Interviewer: The target is a HEAT repeat domain-containing protein from Planctomycetia, with this sequence: MHAEEKLALLLETVCDDCQEWRDVFGLKCLRLFDDVGPTAVRAVAELMASTAENAAKLHGSFLLAHSHQPEAARALTDILDVRQDDEVLEQIFEDSTDSPTMRTHAPFIARARDLSQRWSNSSLDDFLRSLGAAAG

The starting minibinder is: SNFSPKVKILFGKMVKVVEKLFKGIDNDDAIELLDLIELMVKDDPRVKEDIVKYLNKAIEESKDEEFKKIMKNTIKIVRMS

This is the structural model for those sequences.
Amino acid sequence: MHAEEKLALLLETVCDDCQEWRDVFGLKCLRLFDDVGPTAVRAVAELMASTAENAAKLHGSFLLAHSHQPEAARALTDILDVRQDDEVLEQIFEDSTDSPTMRTHAPFIARARDLSQRWSNSSLDDFLRSLGAAAG
Amino acid sequence: SNFSPKVKILFGKMVKVVEKLFKGIDNDDAIELLDLIELMVKDDPRVKEDIVKYLNKAIEESKDEEFKKIMKNTIKIVRMS
Repeated sequence: MHAEEKLALLLETVCDDCQEWRDVFGLKCLRLFDDVGPTAVRAVAELMASTAENAAKLHGSFLLAHSHQPEAARALTDILDVRQDDEVLEQIFEDSTDSPTMRTHAPFIARARDLSQRWSNSSLDDFLRSLGAAAG
Repeated sequence: SNFSPKVKILFGKMVKVVEKLFKGIDNDDAIELLDLIELMVKDDPRVKEDIVKYLNKAIEESKDEEFKKIMKNTIKIVRMS
């Protein structure tokens, strides 16, 4: 499959409103995301910044948080600077709590700590708490 | 195509499972469909095109929206494999 076809399939799948998307597509979609590389990171980050569809943003959060690509962690960090619905921010911190990469990504952690000074949310608090337990 | 006897047998089993799903949706049959596809694609990735072609044909022949959704989701999984 050509790179353009892989990217098109990826974006179509990210925008799919399938109930239980993570169970049906999640890991297979993540493998495709990592196979396409930095182009996929930019495309999904751009979609998350521009779409009105929260489902696509929730699916994008899963991909960016769990990717092995260093660009994905940076892209997810930059998304915290864009105004997002609470639902999307909550999902980002939930996905990041489950991501060893995000729990050790210093720029993201710094943004999370800064945000916690002006936004009270249990998902953010749980993420920050998970850092203390891991660090011991 | 030039598929091994193993892949040909598995493809035949996949066809029977799809025909069973066409008559009535069953979660165990849907799981078996995905398991059969995984085995075929692992053995010979070239079979993906033949699987997608068959599943699209099954969609065209159905009026059942639940069946068509399962087939469409399966096609996406095959293409991502």

All structures and shifts in binding discussed here are computational predictions, unconfirmed by measurement.

What does K76N do in the binder's fourth helix?

Designer: It is predicted to be tolerated. The lysine lies against the target's E12 and F25 and forms a salt bridge with D16. Asparagine trades these for a hydrogen bond to target E12 and contact with L9, which may make up for the lost charge pair. With no gain, the starting design remains the parent sequence.

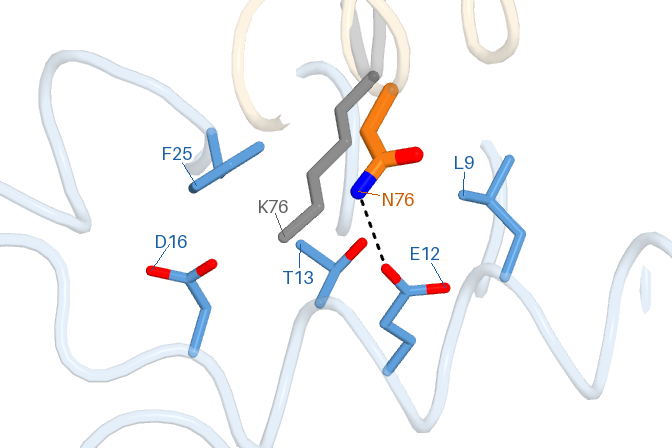
K76N beside target L9, E12, T13, D16 and F25, with the old side chain in gray, the new one in orange and target residues in blue. Only one of the repeated predictions is pictured each time, with dashes for its possible hydrogen bonds; the description keeps to bonds found in a majority of the models.

Interviewer: What about M80K, one turn along that helix?

Designer: That is predicted to be severely damaging. Methionine nestles among the target's L9, T13, F25, K28, C29 and L32, whereas the mutant has no reliable placement. Lysine is similarly long and flexible, but it would probably bury a positive charge in a largely nonpolar patch, close to target K28.

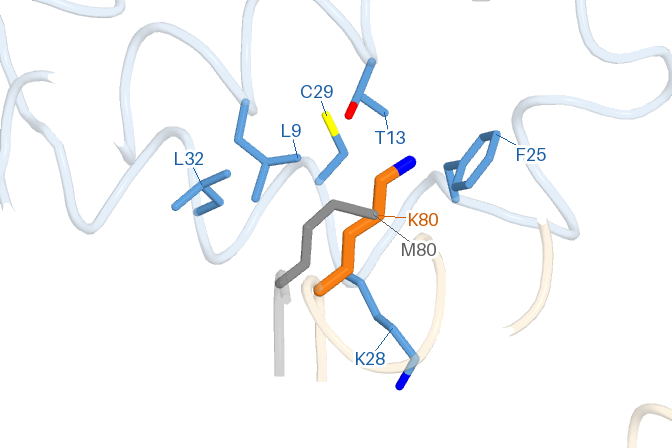
M80K laid onto the parent's pose, with target L9, T13, F25, K28, C29 and L32.

Interviewer: And removing the side chain at 76, with K76G?

Designer: The change is predicted to be very damaging. Glycine has nothing with which to replace lysine's contacts to target E12, D16 and F25, and no dependable bound structure emerges. It also tends to loosen helices, which could help explain why it fares so differently from asparagine.

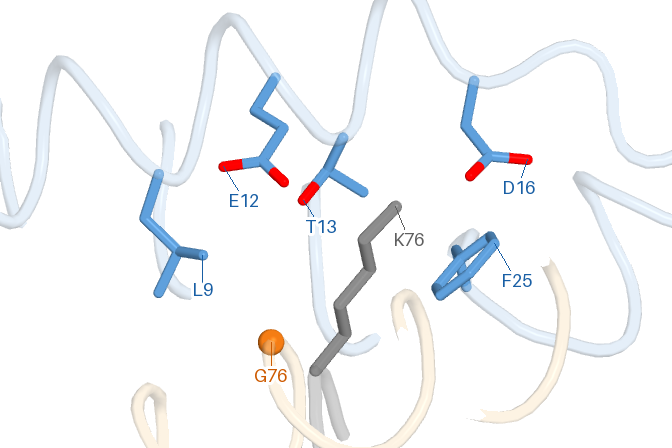
K76G with target L9, E12, T13, D16 and F25.

Interviewer: How does the neighbouring change I77S fare?

Designer: It is predicted to be damaging. Isoleucine rests against the target's F25 and K28, whose ring and long carbon chain both suit a nonpolar partner. Serine is probably too small and polar for that role, although the mutant's position is too uncertain to trace its contacts.

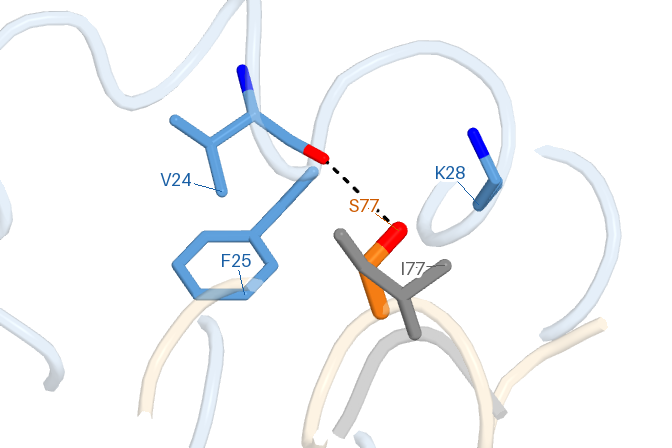
I77S beside target V24, F25 and K28.

Interviewer: What happens with R79G?

Designer: A damaging effect is predicted. This arginine, near the end of helix 4, leans on target L9, and with glycine the binder cannot be placed reliably. The cause could be lost packing, a floppier helix just before the binder's M80, or both.

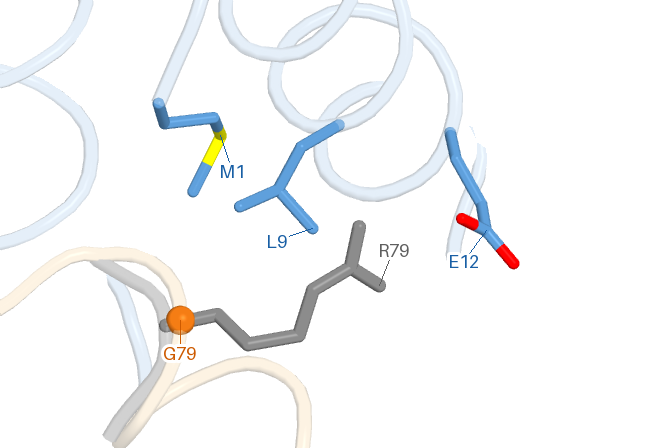
R79G with target M1, L9 and E12.

Interviewer: Back at 77, what about I77V?

Designer: Valine is predicted to be tolerated. It keeps isoleucine's contacts with target F25 and K28 and also meets V24. Set beside serine, this suggests that a slightly smaller side chain can serve as long as it stays nonpolar. It brings no advantage, so the parent sequence keeps I77.

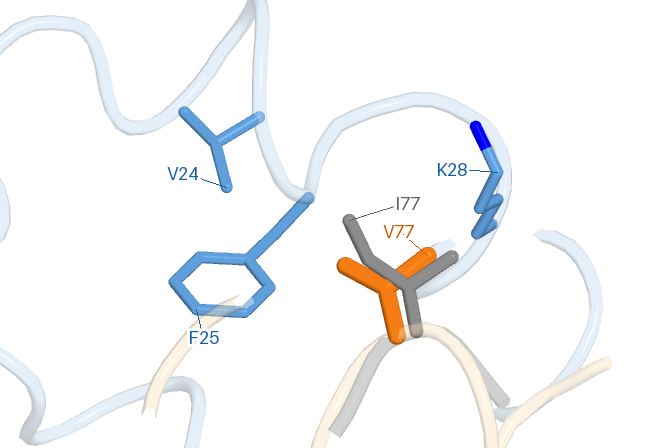
I77V next to target V24, F25 and K28.

Interviewer: What does the double mutant K76Y/R79L do?

Designer: The pair is predicted to be damaging. In the parent sequence, K76 contacts target E12, D16 and F25, while R79 meets target L9. The mutant yields no trustworthy arrangement. Removing two positive charges near the target's acidic E12 and D16 may be the cost, but neither change can be singled out.

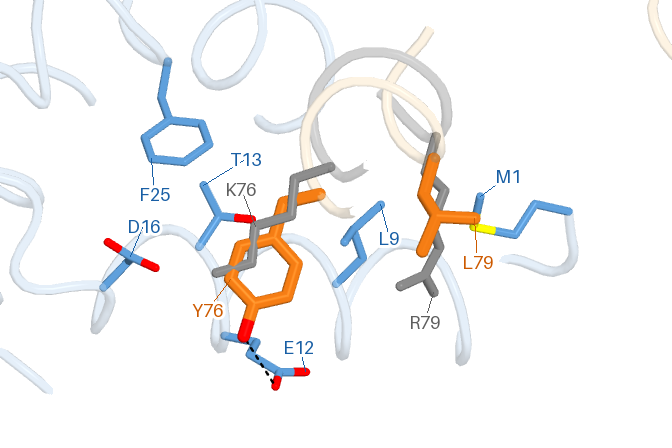
K76Y/R79L with target M1, L9, E12, T13, D16 and F25.

Interviewer: And K76R?

Designer: It is predicted to be strongly damaging. Arginine keeps the charge that lysine uses to pair with target D16, yet no well-defined complex results. Its broad, flat tip may fit poorly between target E12 and F25, though there are no mutant contacts to confirm that. Charge alone does not seem to be enough here.

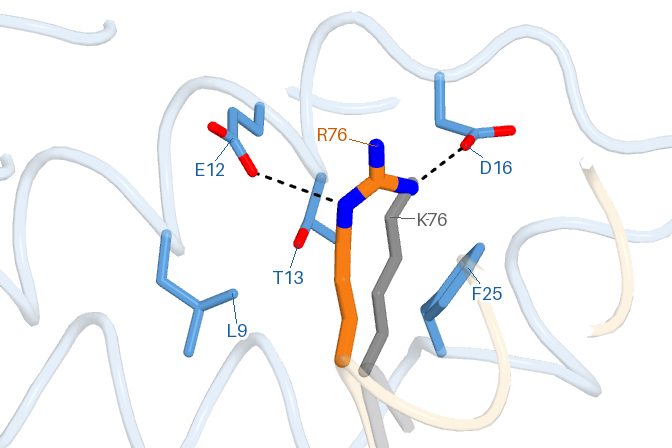
K76R near target L9, E12, T13, D16 and F25.

Interviewer: What comes of A30G/I77L?

Designer: This mutant is predicted to be advantageous, and it becomes the parent sequence. Leucine retains the contacts with target F25 and K28 and adds V24. Binder position 30, in helix 2, has no lasting contact with the target as either alanine or glycine. Wider nonpolar packing might help, but valine also reaches V24 without a gain, so the contacts don't settle which change matters.

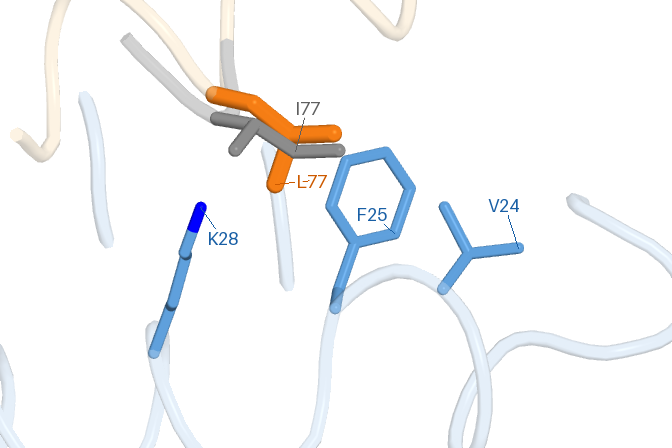
The I77L change beside target V24, F25 and K28.

Interviewer: How about E66R, earlier in helix 4?

Designer: It is predicted to be highly advantageous and is carried into the parent sequence. The glutamate has no regular partner on the target. Arginine hydrogen-bonds to Q19 and lies along E20, forming a salt bridge with it. Both belong to a target loop rich in acidic residues, which plausibly favors a positive side chain over a negative one.

The binder also shifts. Its I25 now meets target E20, and its N27 hydrogen-bonds to target D23 and touches V24. In exchange, binder K69 and K76 give up their salt bridges to target D16, and K76 leaves target F25. The benefit may come from this whole rearrangement.

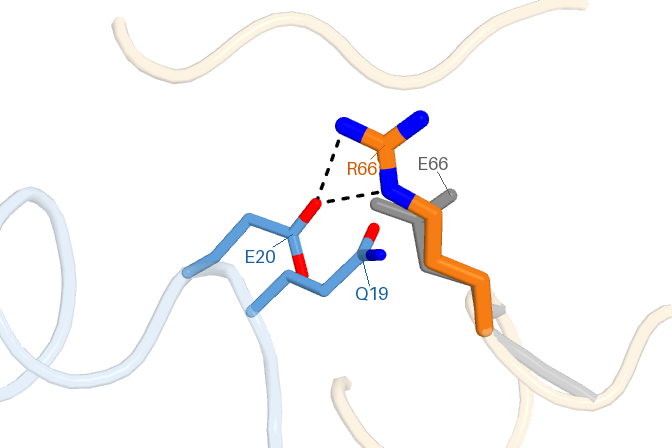
E66R with target Q19 and E20, the old binder laid onto the new pose.

Interviewer: What is the prediction for E38R/L77T?

Designer: Together they are predicted to be severely damaging, leaving the binder without a reliable placement. E38, in helix 2, forms salt bridges with the target's K28 and R31, so arginine would face like charges. L77 sits against target F25, where threonine would offer less nonpolar surface. Either change could account for the loss.

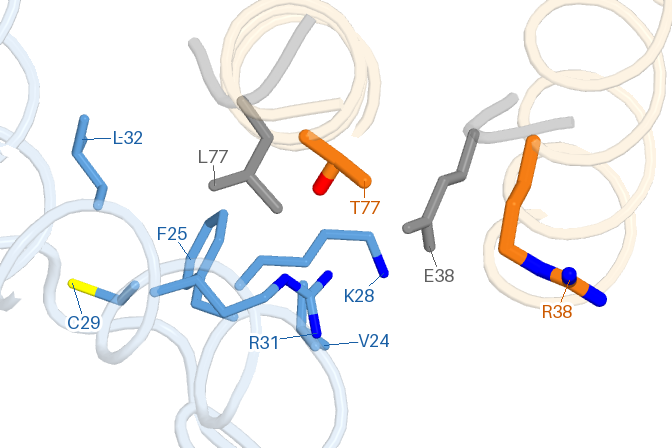
E38R/L77T with target V24, F25, K28, C29, R31 and L32.

Interviewer: And I70L?

Designer: That swap is predicted to be tolerated, with no gain to carry forward. Both side chains reach from helix 4 to the target's E20 and F25. They have the same size and nonpolar character, and the position of the branch appears to matter little here.

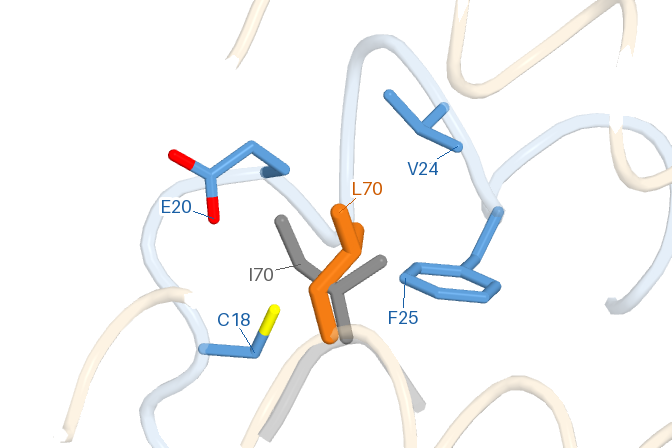
I70L among target C18, E20, V24 and F25.

Interviewer: What does M80F do?

Designer: Phenylalanine is predicted to be damaging. In the current pose, methionine contacts target K6, L9, L10 and L32, and the ring meets the same residues, so the contacts alone don't explain the result. A flexible chain may conform to this patch better than a rigid ring. Taken with M80K, it suggests that both shape and nonpolar character matter.

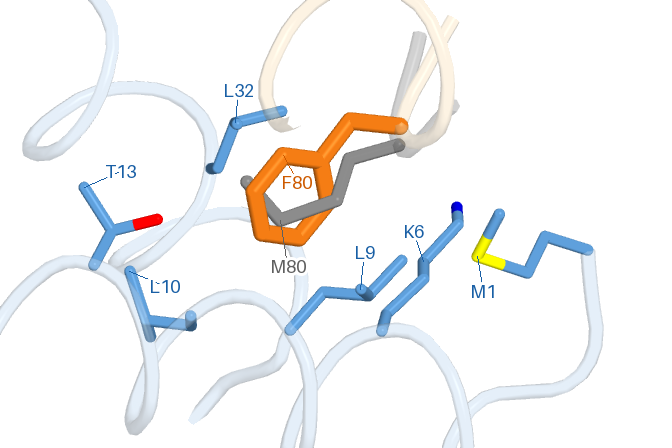
M80F with target M1, K6, L9, L10, T13 and L32.

Interviewer: How does I25T/L77F fare?

Designer: A very damaging effect is predicted. The binder's loop residue I25 rests on target E20, which threonine only grazes. At 77, leucine's contact with target F25 gives way to phenylalanine's contact with K28, and binder E38 also gains packing against that lysine. The new contacts apparently fail to compensate for the old, though each change's share is unknown.

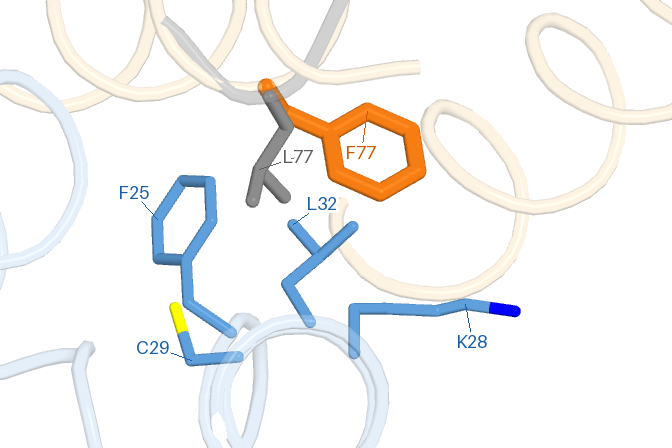
The L77F change beside target F25, K28, C29 and L32.

Interviewer: What about L77I, which restores the starting residue?

Designer: It is predicted to be advantageous, and the parent sequence takes it up. Leucine lies against target F25, while isoleucine only brushes F25, K28, C29 and L32, so the contacts offer no clear reason. Its shape may suit the pose adopted with R66. A residue replaced in one background can be worth revisiting once the binder has moved.

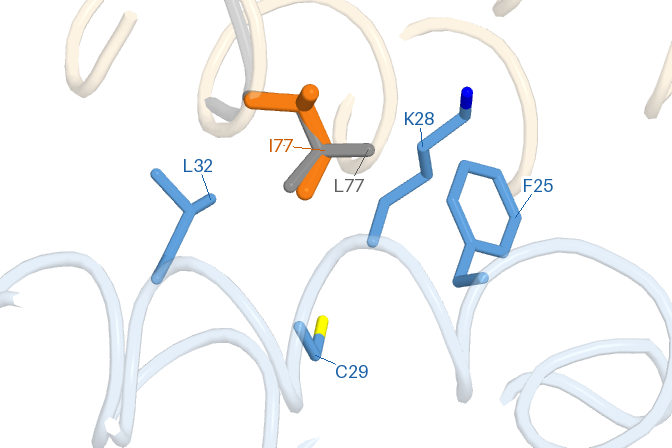
L77I with target F25, K28, C29 and L32.

Interviewer: And K76Y on its own?

Designer: Here it is predicted to be tolerated, and the parent sequence keeps lysine. K76 now lies against target E12 and forms a salt bridge with it. Tyrosine loses the charge pair but touches both E12 and T13. Elsewhere, binder K72 gains a salt bridge to target D16, and binder M80 loses contact with target K6, so the trades may cancel. This doesn't pin the K76Y/R79L result on R79L, because that mutant has a different parent sequence.

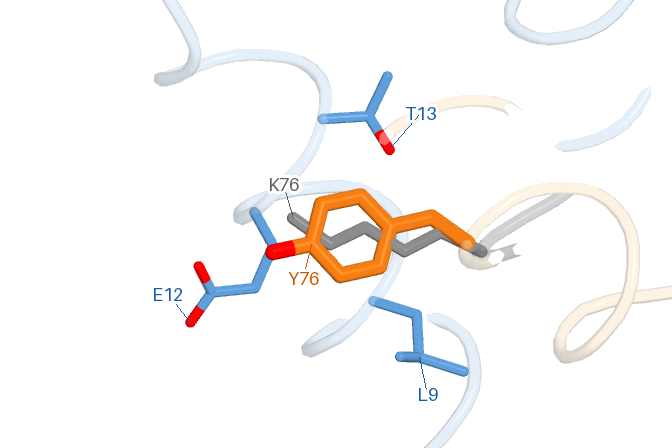
K76Y near target L9, E12 and T13.

Interviewer: What happens with T74S, also in helix 4?

Designer: It is predicted to be strongly damaging. Threonine only skims target F25, and serine makes no persistent contact, yet the binder shifts. Its I25 leaves target E20, and its N27 loses target D23 and V24. Binder K76 returns to target D16 and F25, and binder I77 settles against F25. That undoes much of the rearrangement seen with E66R, suggesting that threonine's extra methyl group helps hold the newer pose.

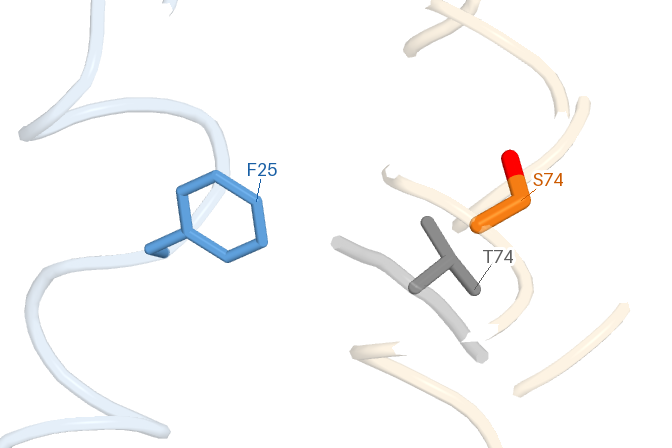
T74S beside target F25.

Interviewer: How about N27P?

Designer: Proline is predicted to be tolerated, though it is not carried forward. Asparagine hydrogen-bonds to target D23 and rests on V24, whereas proline makes only glancing contact with both. Binder I77 gains packing against target F25, which may offset that. Position 27 also lies at the start of helix 2, where proline is generally easier to accommodate than mid-helix.

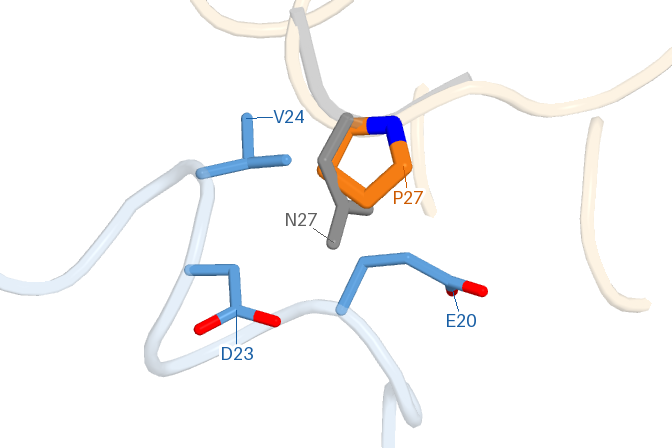
N27P with target E20, D23 and V24.

Interviewer: And Y54V/T74S?

Designer: The combination is predicted to be very damaging. Binder position 54, in helix 3, has no sustained target contact before or after, and serine again loses threonine's light touch on target F25. The binder shifts as with T74S alone: its I25 and N27 disengage, K76 regains target D16 and F25, and I77 meets that same ring. T74S seems sufficient to explain this, with no sign of rescue by Y54V.

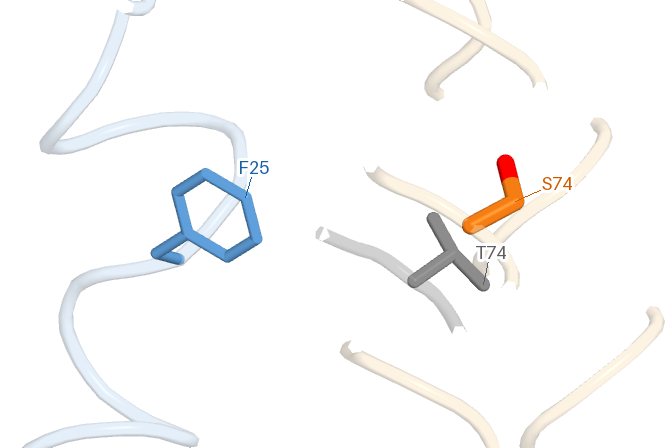
The T74S change of Y54V/T74S, with target F25.

Interviewer: Which design comes out best overall?

Designer: The parent sequence reached with L77I, which is predicted to bind far better than the start and has a confidently modelled interface. With isoleucine restored at 77, it differs from the start only by A30G/E66R: SNFSPKVKILFGKMVKVVEKLFKGIDNDDGIELLDLIELMVKDDPRVKEDIVKYLNKAIEESKDERFKKIMKNTIKIVRMS

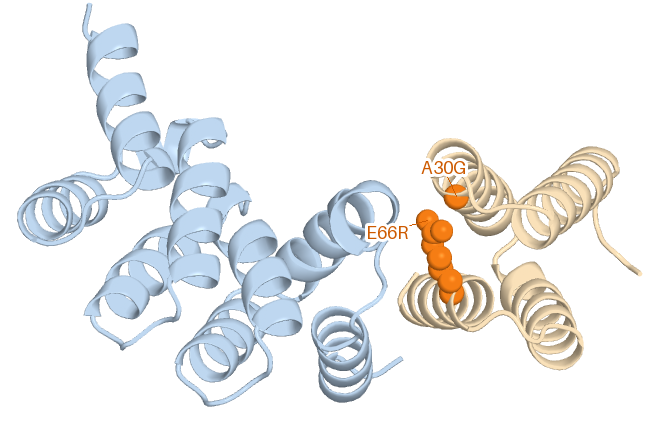
The whole final complex, with the target in pale blue, the binder in pale orange and the changes A30G/E66R as orange spheres.

Interviewer: So what does this target want from a binder?

Designer: The predictions favor a nonpolar centre flanked by complementary charges. Facing the target's acidic loop, they favor arginine at 66 for Q19 and E20, the clearest gain from a single change. Along the same helix, binder K69 pairs with target D17, N73 hydrogen-bonds to target D16, and K76 pairs with target E12. From helix 2, acidic D35 and E38 meet target K28, with E38 also reaching R31.

In the centre, binder L34, I70 and N73 cover target F25. The predictions favor isoleucine or leucine at 70, threonine at 74 and a medium-sized aliphatic residue at 77, preferably isoleucine in this pose. They prefer methionine at 80 for the target's L9, L10 and L32, with binder R79 alongside on L9. Binder I25 and N27 hold the edge at target E20, D23 and V24, though 27 also accepts proline.

They disfavor glycine at 76 or 79, arginine at 76, serine at 74 or 77, and lysine or phenylalanine at 80. Asparagine and tyrosine are each tolerated at 76, in different backgrounds. Reversing the charge at 38 looks risky, as do threonine at 25 and threonine or phenylalanine at 77, but that evidence comes only from paired changes.